Side-chain swaps in a minibinder against a phage connector protein

The target is a phage gp6-like head-tail connector protein from Pseudoxanthomonas. Its site is a largely helical surface, with aromatic and aliphatic side chains set among charged ones.

Target sequence: MITVVDLRAFVRVIGDDLDDQLVLALTAGRAEAAAYLGRTPDEEVTDEAMGTLYLARSHFDDADADRCRQVGRLLLFPFRVGSGVGGA

The binder has 69 residues, arranged as an N-terminal loop and two helices.

Starting sequence: SNSKYIAKNGAGLPPKERRRMKKLHRAAIKALKRLLKAVRAAGDSPELKELARQTEEAIDFHKEQLADT

All structures and binding effects described here come from computation, not measurement. Each variant is built on the current lead, initially the starting design, and every swap is in the binder.

1. N2H replaces a loop residue that touches target L18 and F60 and hydrogen-bonds to Q21, while R20P removes a first-helix arginine that lies against target V5 and A9 and pairs with D6. Versus the current lead, this variant is probably the weaker binder. No reliable pose emerges; proline may disturb the helix, but the swaps cannot be judged separately.

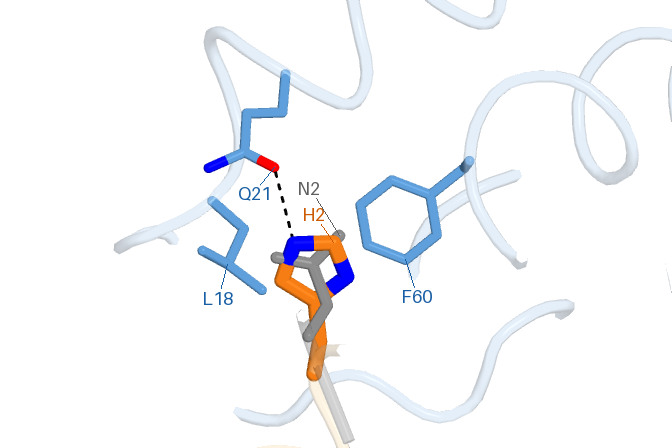
N2H near target L18, Q21 and F60, with the old side chain gray, the new orange and target residues blue. Throughout, dashed lines are the polar contacts of just the one model drawn; the text counts only contacts that most of the models share.

2. A28I enlarges a first-helix alanine that grazes target M50. Predicted recognition is about the same, and the lead stands. Isoleucine reaches target F10, M50 and Y54, but binder I6 leaves target R12, which may offset the added contact.

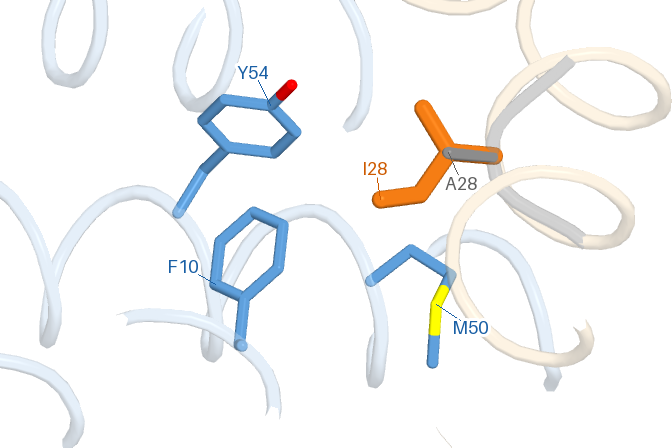
A28I with target F10, M50 and Y54.

3. H25L replaces a first-helix histidine that brushes target F10 and R12, and Q65L a second-helix glutamine hydrogen-bonded to that R12. The computed consequence for complex formation is a large gain, and this becomes the current lead. L25 only skims target F10 and L65 has no stable partner, so their contacts do not explain it. Better seating may contribute, since binder P14, M21 and L35 now meet target I14, F10 and P78, respectively.

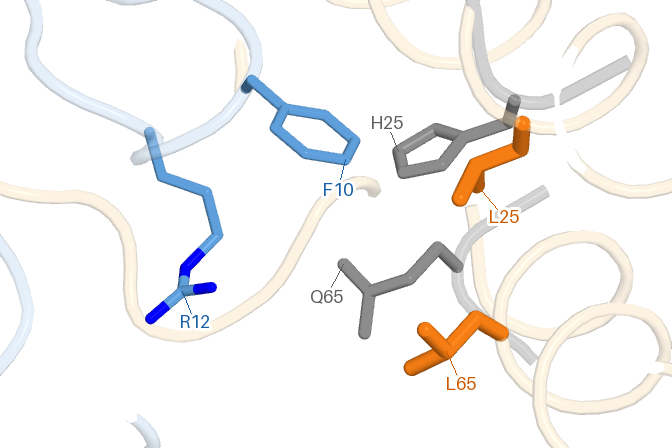
H25L and Q65L with target F10 and R12.

4. L24F puts a ring where a first-helix leucine rests against target D6, F10, M50 and L53. Modelled binding is impaired, and leucine stays. Phenylalanine trades target D6 for Y54 while binder R20 loses target V5, suggesting that the bulkier side chain unsettles its neighbours.

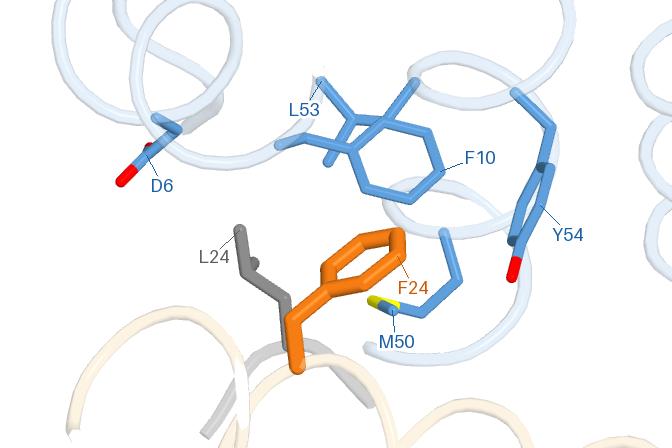
L24F among target D6, F10, M50, L53 and Y54.

5. V39M lengthens a first-helix residue in marginal contact with target V85. With this swap the binder is expected to hold much more loosely, so it is dropped. Methionine merely grazes target L74, while binder A7 loses a hydrogen bond to target R12 and binder P14 leaves target I14. The cost may therefore be indirect.

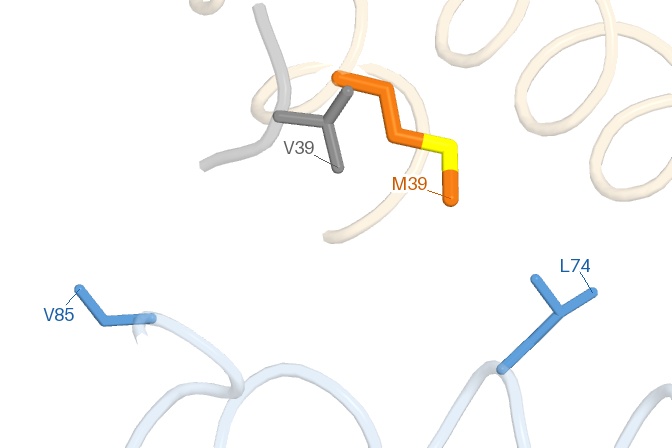
V39M with target L74 and V85.

6. S3K, Y5R and L32I come together. In the loop, S3 has no lasting partner and Y5 shares a backbone hydrogen bond with target I14; first-helix L32 rests on target L75. The variant is probably a far weaker binder than the current lead and is set aside. R5 keeps the backbone bond and adds a salt bridge to target D17, I32 still meets target L75, and K3 stays free. Second-helix contacts with target F77 and V71 disappear, perhaps outweighing the new charge pair.

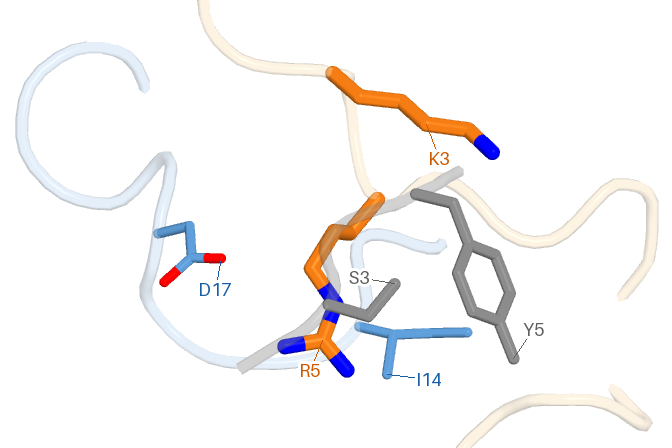
Y5R and S3K with target I14 and D17.

7. R20K changes the arginine paired with target D6, and A38V enlarges a first-helix alanine that skims target V85 and G86. Predicted recognition is poorer, and neither is kept. Lysine preserves the salt bridge and valine settles against target V85, but contacts with target M50, F77 and V71 are lost elsewhere. Which swap is responsible remains unclear.

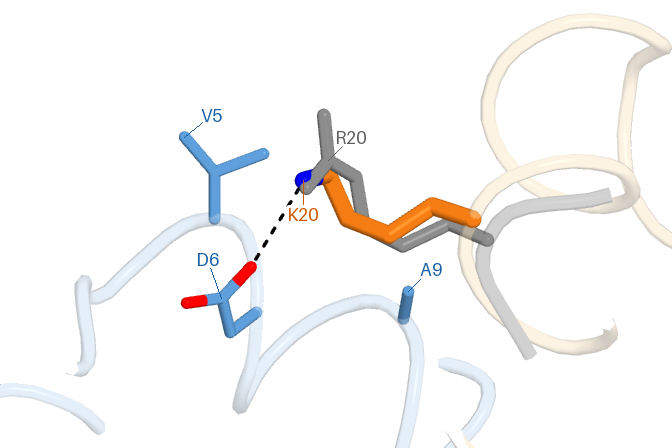
R20K with target V5, D6 and A9.

8. L32I now comes alone, at the leucine resting on target L75. The computed effect on complex formation is a loss, so L32 remains. Isoleucine touches target L74 and L75, but the pose shifts and the loop contacts rearrange. Branching close to the backbone may suit this helical position less well.

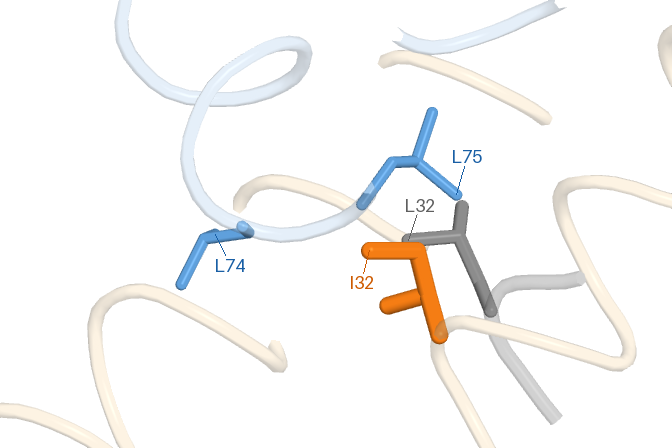
L32I with target L74 and L75.

9. R34Q neutralizes the first-helix arginine that forms a salt bridge with target D47. Modelled binding is severely impaired, and arginine stays. Glutamine finds no steady partner, and binder R20 and L24 lose target V5 and D6, respectively. The charge pair probably helps anchor the helix, a role that a shorter, neutral side chain would fill poorly.

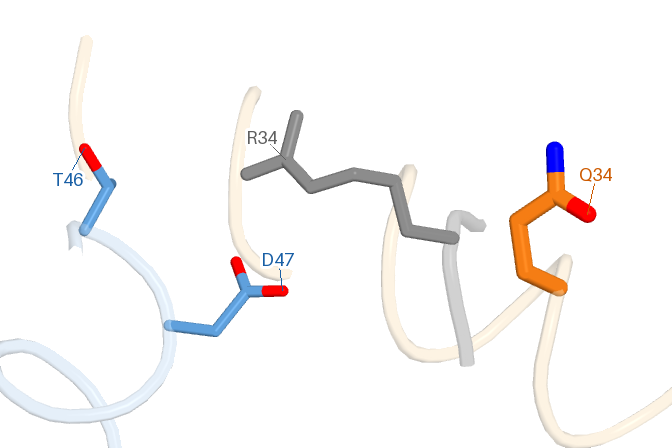
R34Q with target T46 and D47.

10. A28V, L48V and T69Y alter an alanine that grazes target M50 and Y54, a second-helix leucine that grazes target V85, and the unengaged C-terminal residue. The resulting binder is expected to bind far more loosely and is discarded. Its placement on the target is uncertain, so contacts offer no explanation.

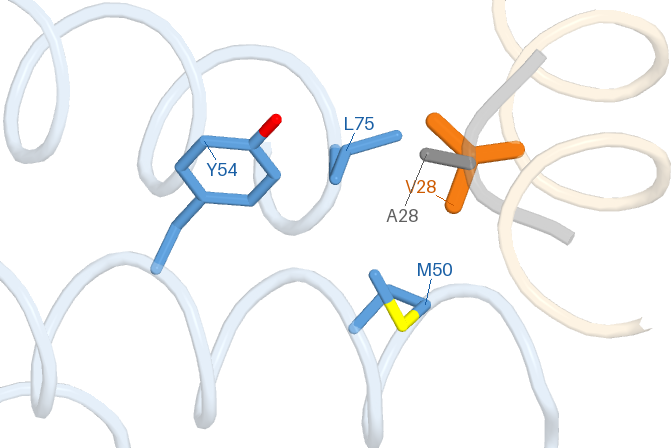
A28V with target M50, Y54 and L75.

11. K4W replaces a loop lysine in faint contact with target I14. Against the current lead, this is probably the weaker binder, and lysine stays. Tryptophan lies against target L18, but binder A7 loses a hydrogen bond to target R12, and binder L13 and P14 leave target R12 and I14. Accommodating the large ring may pull the loop out of place.

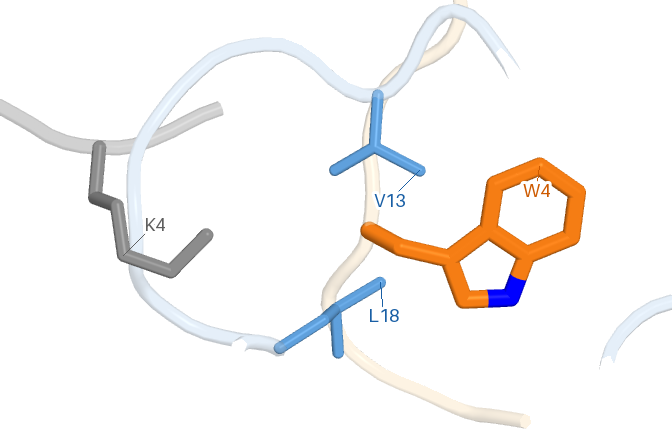
K4W with target V13 and L18, the old binder overlaid on the new pose.

12. A38L and L48K change residues that only brush target V85, while A58L enlarges a second-helix alanine with no stable contact. Predicted recognition is better, and all three enter the current lead. L38 meets target P78 and V85, L58 meets target V71, and K48 has no steady partner. Added hydrophobic contact is a plausible cause. The contacts lost in variant 7 are lost here too, so those losses alone cannot explain that result.

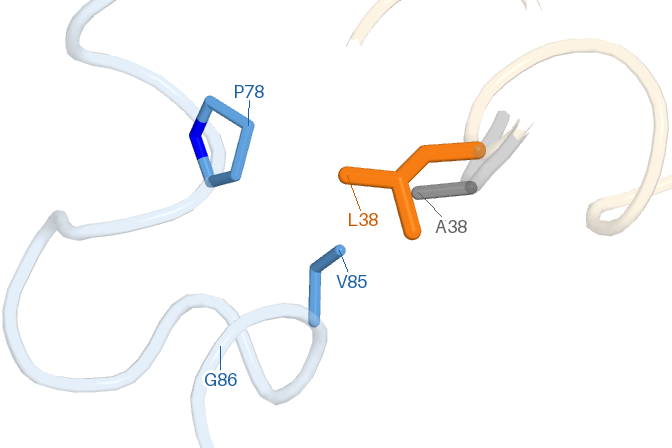
A38L with target P78, V85 and G86.

13. G10A and P14Q alter loop residues that respectively skim target R12 and rest on target I14, while R34K changes the partner of target D47. Complex formation suffers a large computed loss, and the lead stands. No dependable pose is found. Either reshaping the loop or shortening the charged side chain could be responsible.

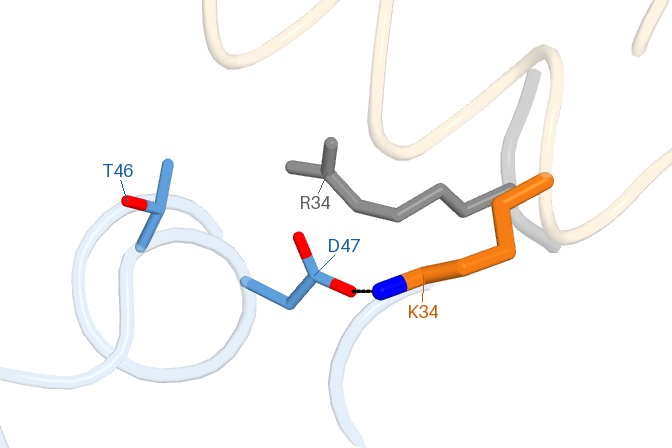
R34K with target T46 and D47.

14. H62S shrinks a second-helix histidine that lies against target Y54 and hydrogen-bonds to it. Modelled binding is improved, making this the current lead. Serine keeps the hydrogen bond with less bulk, which may let the binder settle more comfortably. Binder N2, L13 and E17 gain target F60, A9 and V5, respectively, although some loop contacts with target R12 and I14 are lost.

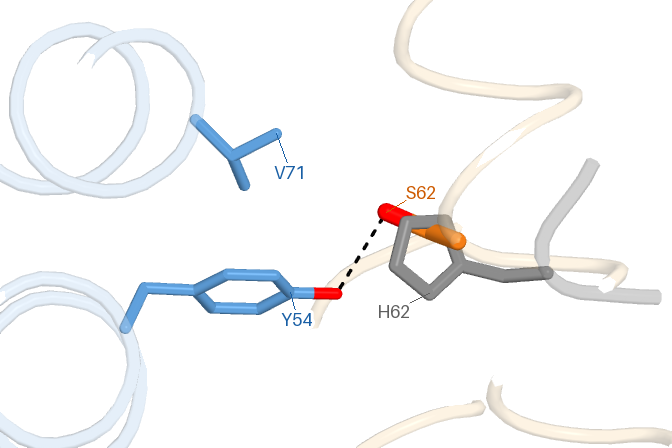
H62S with target Y54 and V71.

15. E17Q, L25Y and D68L replace helical residues: E17 touches target V5, L25 now lies on target F10 and M50, and D68 touches target R12. With these swaps the binder is expected to hold more loosely, and none is adopted. Q17 and L68 keep their partners, while Y25 exchanges target M50 for Y54 and hydrogen-bonds to target R57 and the F10 backbone. Burying a hydroxyl, or removing acidic groups near target arginines, may cost more than the new bonds return.

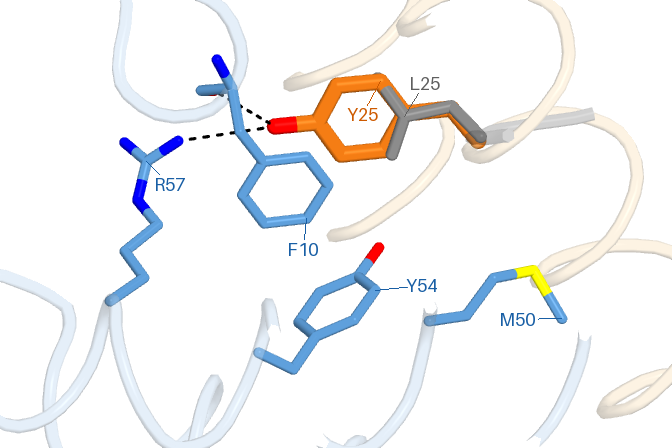
L25Y among target F10, M50, Y54 and R57.

16. L58A restores alanine where leucine now touches target R67, Q70 and V71. The variant is probably about as good a binder as the current lead, which is retained. Alanine still meets target V71, and binder E64 gains a salt bridge to target R67. Leucine thus seems dispensable here, at least once S62 is present.

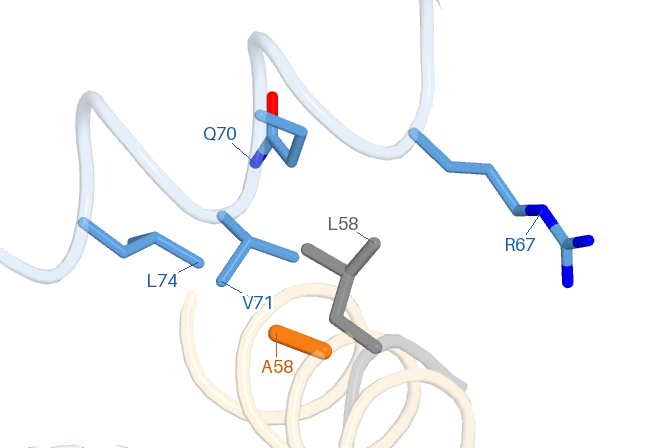
L58A with target R67, Q70, V71 and L74.

The best design overall is variant 14, carrying H25L, A38L, L48K, A58L, H62S and Q65L. It is predicted to bind far better than the starting design, with a confidently modelled interface.

Final sequence: SNSKYIAKNGAGLPPKERRRMKKLLRAAIKALKRLLKLVRAAGDSPEKKELARQTEELIDFSKELLADT

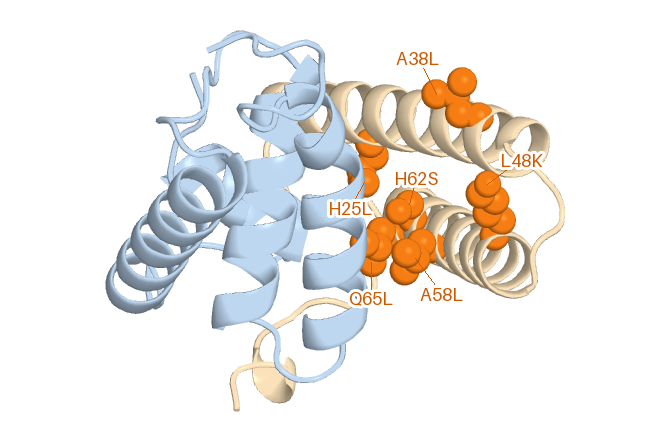
The final complex, with the target pale blue, the binder pale orange and side chains changed from the start as orange spheres.

For this target, the predictions favor an aliphatic binder face. M21, L24, L25 and L65 cover the patch formed by target F10, M50 and Y54, while L32 and L35 cover the region around target L74 and L75. Leucine is preferred to phenylalanine at binder position 24 and to isoleucine at 32. L25 and L65 are supported as a pair, and L38 and K48 only as part of a group. Position 28 accepts alanine or isoleucine, and 58 alanine or leucine.

Around that face, the predictions favor arginine at 34 for target D47 and a small hydrogen-bonding serine at 62 for target Y54. The preferred design also retains R20 against target D6 and the backbone pairing of A7 with target R12. The predictions argue against neutralizing R34, placing tryptophan at 4 or methionine at 39, and assuming that an extra hydrogen bond or salt bridge will improve the interface as a whole.